The starting design is a nanobody set against a translation elongation factor-like protein from Candidatus Berkelbacteria. Every structure and outcome here is computed, and none has been tested at the bench.

Target sequence: MLDFMVYNNIEEIIKKGDKMVEGKNEGVFIGEITHFFPHVSAAVVKVESPIKIGDQIKIVAANGDQFEQEISSIQIDKKEIEEASVGDEIGLKVDQKVHQGMKVYKI

Starting nanobody: QVQLVESGGGSAQPGGSLRLSCAVSGSLSNLGSMGWFRQAPGKQRELVARIFPATGGANYADSVKGRFTISRDNGWNTVYLQSNSLKPEDSAVYYCNVRINKGGGFDLDDYWGQGTQVTVSS

Modelled complex:
């Protein structure tokens, strides 16, 4: 049971890993936007790769629309922090309007 | 309102040190972070260092890591930048910055000082 399930899971993990680690033109995958607060231009992201203030990122919609920005503010529990680790759920200041499902990459 | 006044700038030789100070007055309710930026002629203003009350941590530009240290007094009324091992490329106007987090998060107001000149001989 474990041997053939490991084979099939490896192929699925490789496929998901390609989406999670890096797209060809996108950079290192940080996470997907799960919510947007328009009045303060903040996006909620669960972090899958480390980021810090000053990092350059790209935000990409499913339709291919995208923009780049520098990270100027990261918050957890309404407090500004210097960096975020894998597993943190953060508020990320965004320079343009975003929506749920957009993907964030470190470039 | 928050008011910021920088001091401690001046001339230094390569390898020298300067200690910049920023006196902060006004309402500091919901202090988000404090930092130092710099701008050389013809260049964009860039982050040098930022300190975060929530964690006690700091973030530094790569160009100054290991040479510069950001710190503050206990009351957050003064933020400092100890600038060691100075290089000619550190010559710039240095600006103090304070961010106030209003509205319960995500809504940040930036306050800036007037700047203090640092000149390192070539």
């Amino acid at each position: 049971m474990l041997d053939f399930m490991v084979y099939n899971n490896i192929e699925e993990i490789i496929k998901k890993g390609d989406k999670m680690v890096e797209g060809k033109n996108e950079g290192v995958f940080i996470g997907e936007i799960t919510h947007f607060f328009p009045h303060v231009s903040a996006a909620v992201v669960k972090v899958e790769s480390p980021i810090k203030i000053g990092d350059q990122i790209k935000i990409v919609a499913a339709n291919g629309d995208q923009f780049e920005q520098e990270i100027s503010s990261i918050q957890i529990d309404k407090k500004e922090i210097e960096e975020a680790s894998v597993g943190d759920e953060i508020g990320l200041k965004v320079d343009q309007k975003v929506h749920q499902g957009m993907k964030v990459y470190k470039i | 309102q928050v008011q910021l006044v920088e001091s401690g700038g001046g001339s230094a030789q390569p390898g020298g040190s300067l200690r910049l100070s920023c006196a902060v007055s006004g309402s500091l309710s919901n202090l988000g972070s404090m930092g130092w930026f710099r701008q050389a002629p013809g260049k964009q203003r860039e982050l040098v260092a930022r300190i975060f009350p929530a964690t006690g941590g700091a973030n530094y530009a790569d160009s100054v890591k290991g040479r510069f240290t950001i710190s503050r007094d206990n009351g957050w009324n003064t933020v400092y930048l100890q600038s060691n091992s100075l290089k000619p490329e550190d010559s710039a106007v240095y600006y103090c910055n304070v961010r106030i987090n209003k509205g319960g998060g995500f809504d940040l107001d930036d306050y800036w000082g007037q700047g203090t000149q640092v000149t390192v001989s070539s």

Residues are numbered sequentially along each chain, not by an antibody scheme. The nanobody's CDR2 lies along a target loop running from K78 to E82. Binder F52 rests on target I53, E80, I81 and E82, with binder A54, T55 and N59 also touching the loop. CDR3 reaches neighbouring strands, where binder F106 sits against target V40, A42, Q75 and G91. The acidic target residue E80 takes a salt bridge from binder R99 and a hydrogen bond from S33 in CDR1.

Each mutant is compared with its parent, the best design up to that point. Replacements always refer to the binder.

## Mutant 1

N101Y with F106L, both in CDR3, is predicted to weaken binding greatly. In the parent, N101 hydrogen-bonds to the backbone of target K78, and F106 lays its ring against the strands. Tyrosine may be too long for the first job and leucine too small for the second. The mutant has no reliable modelled pose, so these remain inferences.

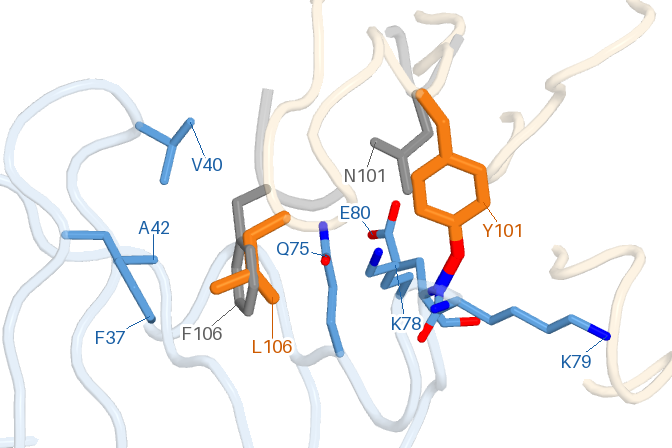
F106L and N101Y near target V40, A42, Q75 and K78, with old side chains gray, new ones orange and target residues blue. In every panel, a dashed line is a polar contact in that particular model; only those that persist from model to model count as bonds in the text.

## Mutant 2

With T55N in CDR2 and F106Q, predicted affinity decreases sharply. T55 both touches target I81 and hydrogen-bonds to E82. Asparagine keeps a polar group but lacks threonine's methyl, while glutamine puts an amide where the ring of F106 met greasy target side chains. No dependable pose emerges to show which matters more.

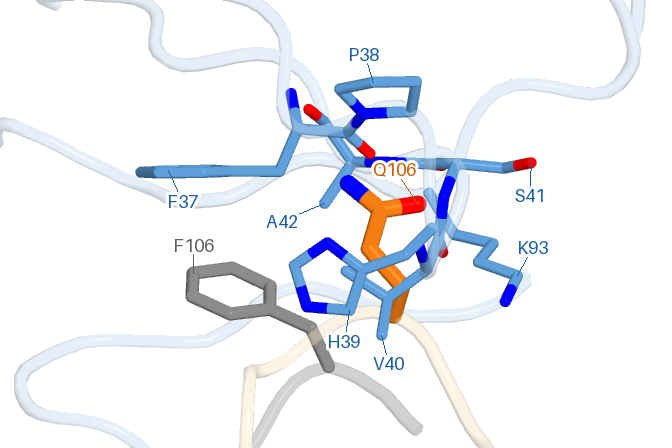
F106Q overlaid on the parent's pose, near target V40, S41, A42 and K93.

## Mutant 3

F52L and N59Y, both in CDR2, send computed binding far down. Leucine offers less surface than the ring spanning target I53 and E80 to E82, and tyrosine adds bulk where N59 touched target E82. Either could upset the fit, and the model cannot place this mutant with confidence.

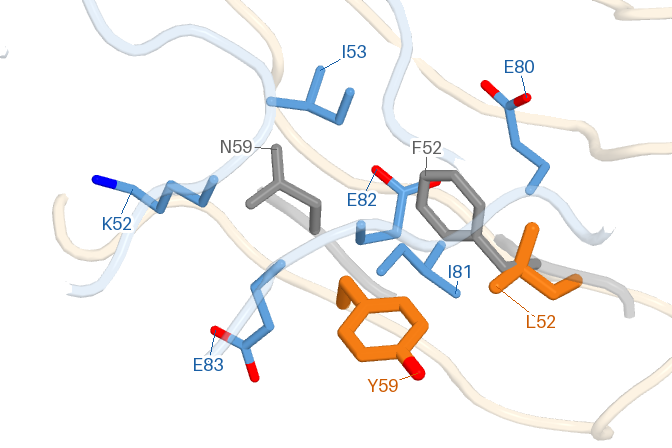
F52L and N59Y beside target I53, E80, I81 and E82.

## Mutant 4

G32S in CDR1 with L108Y in CDR3 is predicted to strengthen binding. G32 only grazed target E80, whereas serine hydrogen-bonds to it. Y108 keeps leucine's contact with E80 and adds hydrogen bonds to target S73 and Q75. Both new hydroxyls thus find polar partners, a plausible source of the gain.

The surroundings adjust too. Binder R50 gains a salt bridge to target E80, the backbone of binder G105 bonds to target Q75, and F106 trades target V40 for S73. Binder S33 and R99 lose their hydrogen bonds to target E80 and the S72 backbone, respectively. This mutant becomes the parent.

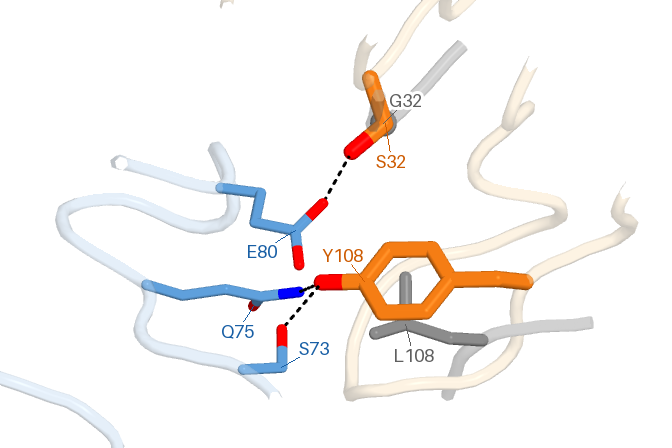
L108Y and G32S with target S73, Q75 and E80.

## Mutant 5

Predicted affinity decreases with N30G in CDR1 and Y108L. Leucine still touches target E80 but cannot hydrogen-bond to S73 or Q75, and the salt bridge from binder R50 also goes. Smaller gains, including a restored bond from binder S33 to target E80, do not compensate. Position 30 has no lasting target contact either way, so the lost tyrosine is the likelier cause.

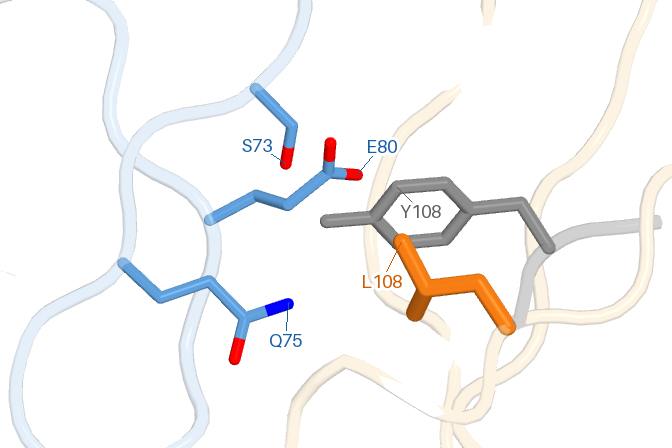
Y108L with target S73, Q75 and E80.

## Mutant 6

Computed binding goes down steeply for N59W with R99N. Asparagine lacks the charge and reach that let R99 pair with target E80. Tryptophan is a large addition where N59 merely brushed target I53 and E82. With no trustworthy pose, lost charge and crowding are both possible explanations.

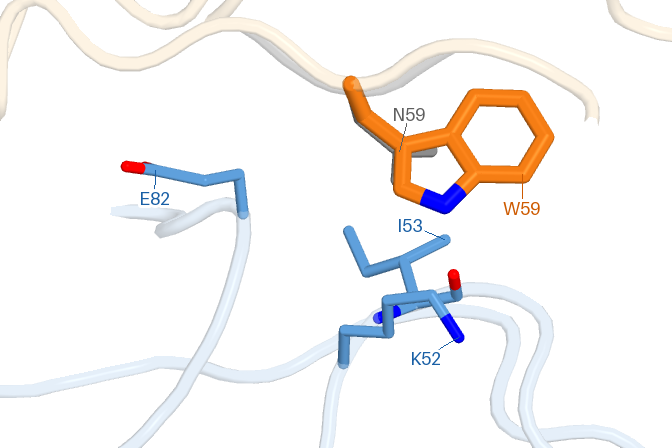
N59W superimposed on the parent's pose, near target K52, I53 and E82.

## Mutant 7

S33K and Y108T together are predicted to weaken binding severely, and the pose becomes uncertain. Lysine might seem a good partner for target E80, which S33 only skims, but binder R50 and R99 already supply positive charge there. Threonine has a hydroxyl, yet is probably too short to reach target S73 and Q75 as Y108 does.

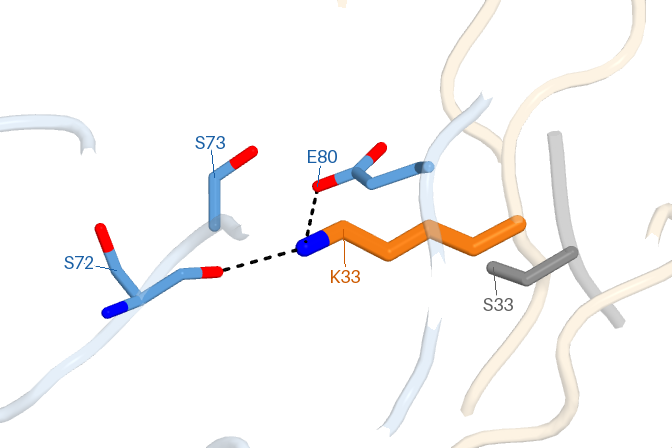
S33K near target S72, S73 and E80.

## Mutant 8

With A58Y and N59I in CDR2, predicted affinity increases. N59 made only glancing contact with target I53 and E82, while isoleucine packs against both. A branched hydrocarbon suits target I53 and the carbon stem of E82. Position 58 just grazes target E82 before and after, so I59 is the more apparent contributor, though neither is tested alone. Both replacements pass into the new parent.

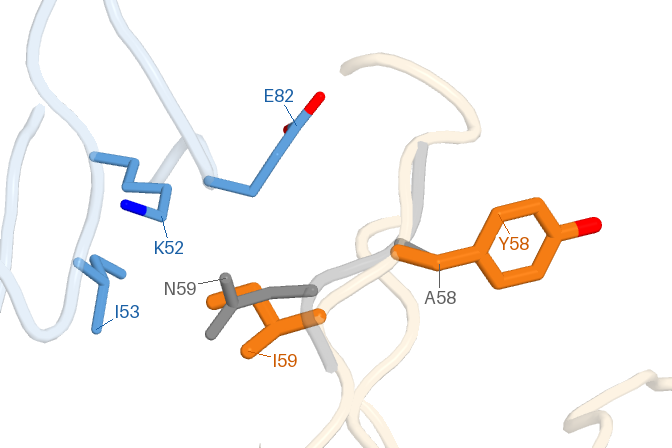
N59I and A58Y beside target K52, I53 and E82.

## Mutant 9

R50I in CDR2 with Y108F brings a large drop in computed binding. Isoleucine cannot keep R50's salt bridge to target E80, and phenylalanine lacks the hydroxyl that Y108 offers target S73 and Q75. No convincing pose remains. Because both polar groups go at once, the cost of either is unknown.

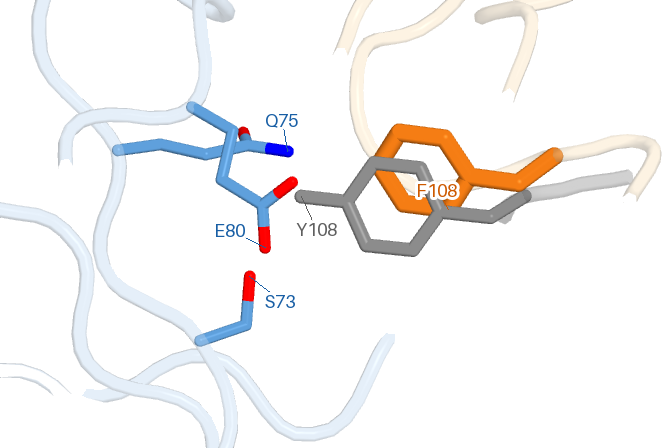
Y108F laid onto the parent's pose, with target S73, Q75 and E80.

## Mutant 10

F106Y plus Y108V decreases predicted affinity by a wide margin. In this parent, F106 nestles among target A42, S73, I74, Q75, G91, L92 and K93, where an added hydroxyl may not fit. Valine gives up both the reach and the hydrogen bonding of Y108. The model settles on no pose that could confirm either reading.

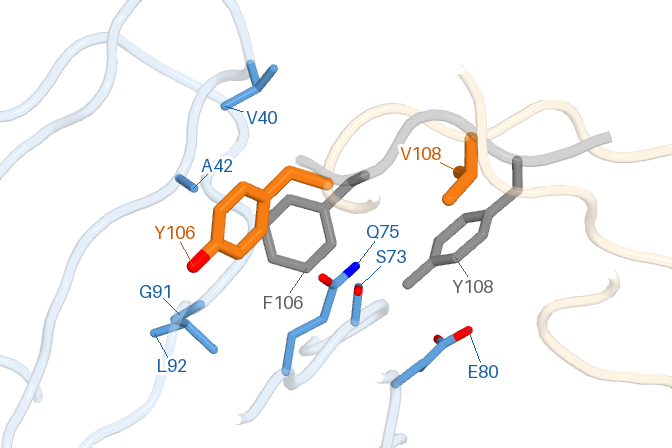
F106Y and Y108V near target A42, S73, Q75, E80, G91 and L92.

## Mutant 11

The pair T55Y and F106L is predicted to weaken binding markedly, leaving the placement unresolved. Tyrosine is much longer than T55, which fits against target I81 and hydrogen-bonds to E82. Leucine, as in mutant 1, may underfill the strand surface covered by F106, although again it has a companion replacement.

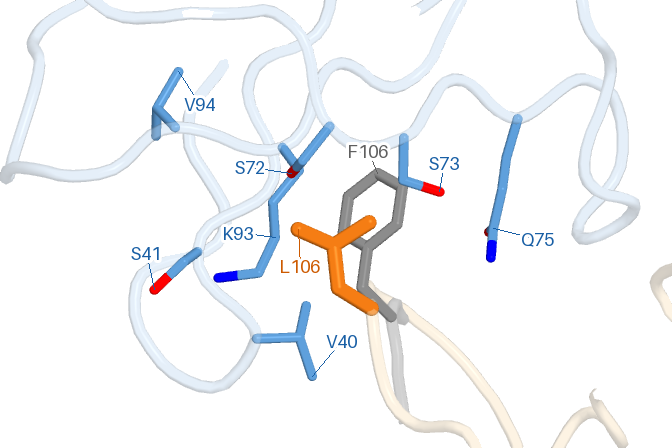
F106L overlaid on the parent's pose, near target V40, S73, Q75 and K93.

## Mutant 12

Computed binding falls a long way with S32L and I59N. Leucine touches target K79 and E80 but loses serine's hydrogen bond to E80. N59 still meets target I53, and bonds to its backbone, but lets go of E82.

Although unchanged, binder Y108 loses its bonds to target S73 and Q75, and F106 slips from target I74 toward V40. New hydrogen bonds from binder S33 and R50 do not make up for this. The shifts suggest that replacements in one loop can unseat another.

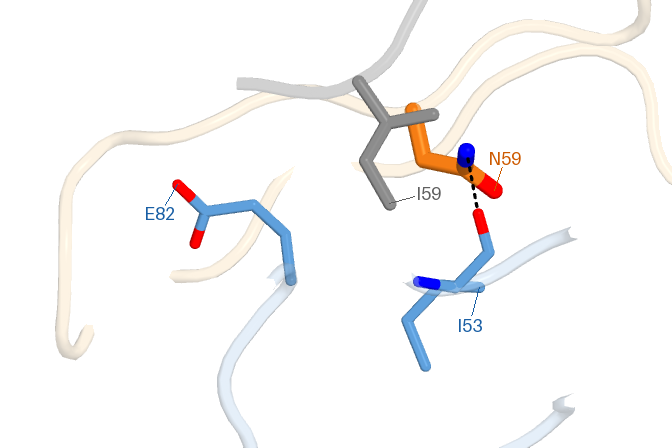
I59N with target I53 and E82.

## Mutant 13

F52Y and I59L are predicted to weaken binding substantially. Y52 touches the same target residues as phenylalanine, while L59 keeps target I53 but loses E82. The salt bridge from binder R50 to target E80 also disappears. An extra hydroxyl or altered branching may shift the loop, but the contacts only partly explain so large a drop.

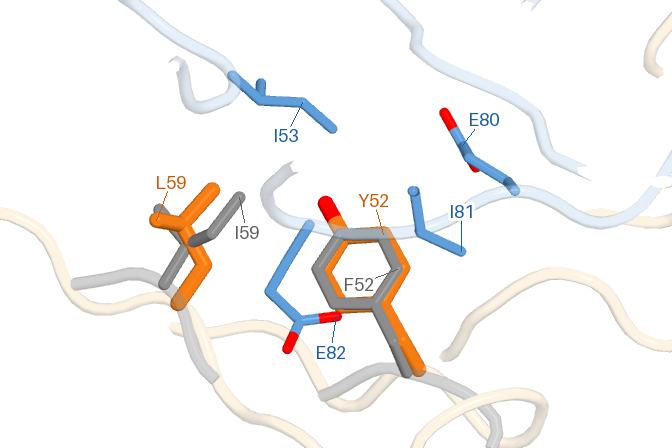
F52Y and I59L against target I53, E80, I81 and E82.

## Mutant 14

For S29F in CDR1 with Y108L, predicted affinity decreases heavily. Neither residue at position 29 makes steady contact with the target. As in mutant 5, leucine forfeits the bonds to target S73 and Q75, and binder R50 parts from target E80. F106 also moves from target I74 toward V40. The repetition points to the missing tyrosine, though an indirect effect of F29 is possible.

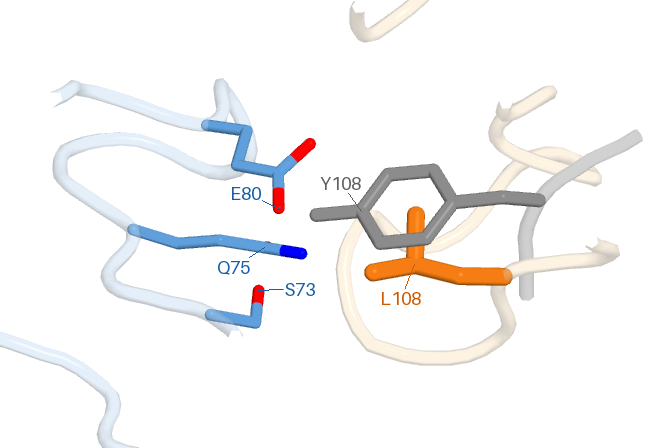
Y108L beside target S73, Q75 and E80.

## Mutant 15

R50W with F52Y drives computed binding well below the parent's, and no reliable pose is found. Tryptophan puts a bulky neutral ring in place of the arginine paired with target E80. Tyrosine enlarges nearby F52, which touches that same glutamate. Crowding may therefore compound the lost charge.

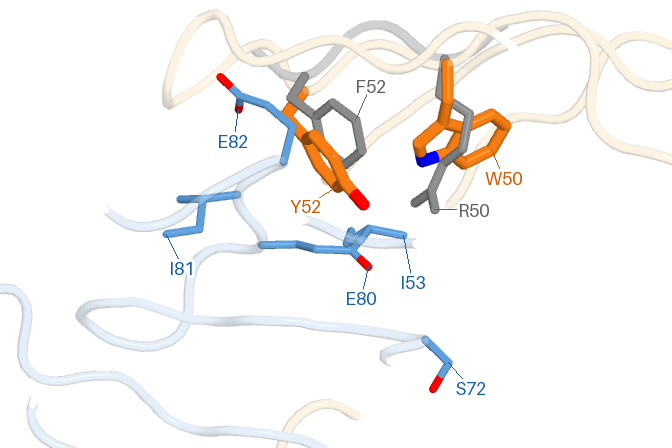
F52Y and R50W superimposed on the parent's pose, near target I53, S72, E80 and E82.

## Mutant 16

A large decrease in predicted affinity follows F52L with Y108H. Leucine removes the flat face that F52 presents to target I53 and the acidic loop. Histidine can hydrogen-bond, but is shorter than tyrosine and may miss target S73 and Q75. The pose is too uncertain to check this.

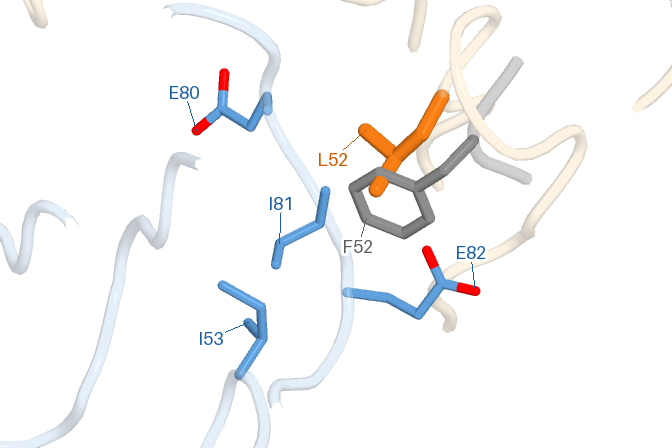
F52L with target I53, E80, I81 and E82.

## Mutant 17

F52E and R99I are predicted to weaken binding drastically. Glutamate brings negative charge to where F52 touched target E80 and E82, and isoleucine removes R99's salt bridge to E80. Both should make the binder a poorer electrostatic match for this loop, and the model finds no secure placement.

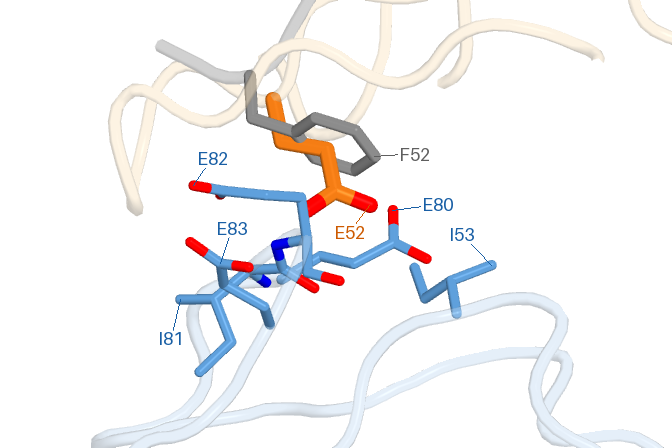
F52E laid onto the parent's pose, near target I53, E80, E82 and E83.

## Mutant 18

S32G with Y108L undoes the replacements of mutant 4, and computed binding goes down sharply. Glycine barely reaches target E80, and leucine touches E80 without bonding to S73 or Q75. Binder I59 slides from target I53 to K52, and F106 from target I74 toward V40, while R99 regains its bond to the target S72 backbone. The S32 and Y108 pair thus seems to help position the other contacts.

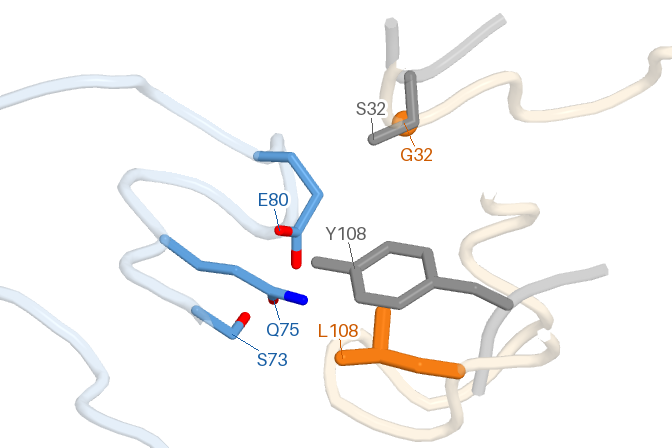
Y108L and S32G with target S73, Q75 and E80.

## Mutant 19

Predicted affinity is far lower with R50Q and F52L. Glutamine is polar but uncharged, so it cannot reproduce R50's salt bridge to target E80, and leucine shrinks the surface F52 offers the loop. Like the other mutants carrying F52L, this one has no dependable pose.

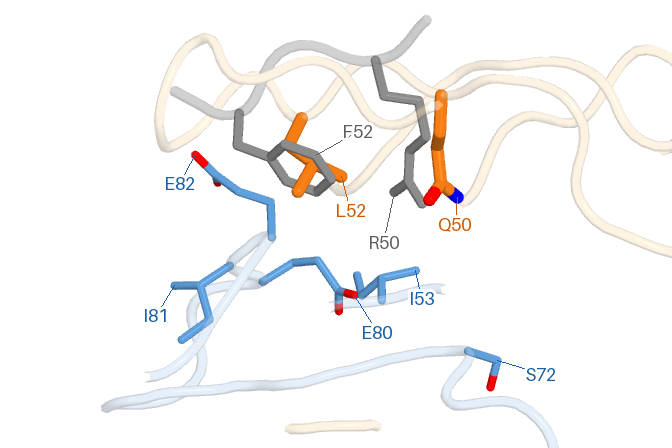
F52L and R50Q near target I53, S72, E80, I81 and E82.

## What the target wants

The best design is mutant 8, which carries G32S, A58Y, N59I and L108Y. It is predicted to bind far more strongly than the starting nanobody, and its modelled interface is moderately confident.

Final nanobody: QVQLVESGGGSAQPGGSLRLSCAVSGSLSNLSSMGWFRQAPGKQRELVARIFPATGGYIYADSVKGRFTISRDNGWNTVYLQSNSLKPEDSAVYYCNVRINKGGGFDYDDYWGQGTQVTVSS

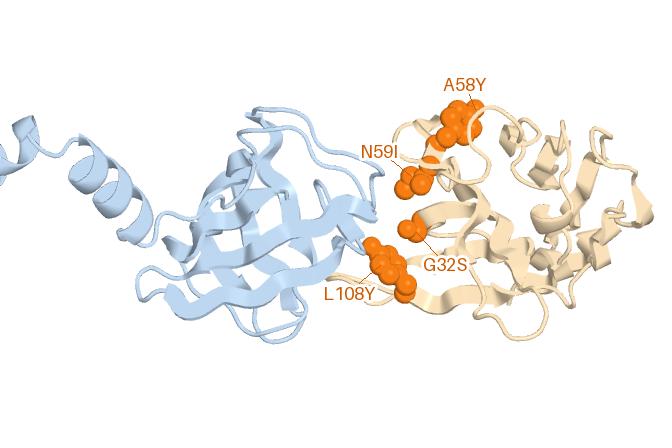
The final complex, with the target pale blue, the binder pale orange and side chains that differ from the start as orange spheres.

The predictions favor surrounding target E80 with complementary groups: arginines at binder positions 50 and 99, and a small hydrogen-bond donor, serine, at 32. At binder 108 they favor tyrosine, which can rest on target E80 while bonding to S73 and Q75.

On either side, they favor well-fitted nonpolar side chains. Binder F106 covers the target strands around A42, I74 and G91, while F52 and I59 meet target I53 and the acidic loop. A compact threonine at binder 55 both packs and hydrogen-bonds at target E82. Binder A54, N101 and G105 complete the interface, and Y58 has no clear role.

The predictions argue against removing either arginine, bringing negative charge near target E80 and E82, or shortening Y108. Even conservative swaps of binder F52 and F106 appear only in mutants with much weaker computed binding. Since every mutant carries two replacements, these preferences rest on recurring patterns and modelled contacts, and no single residue's contribution is established.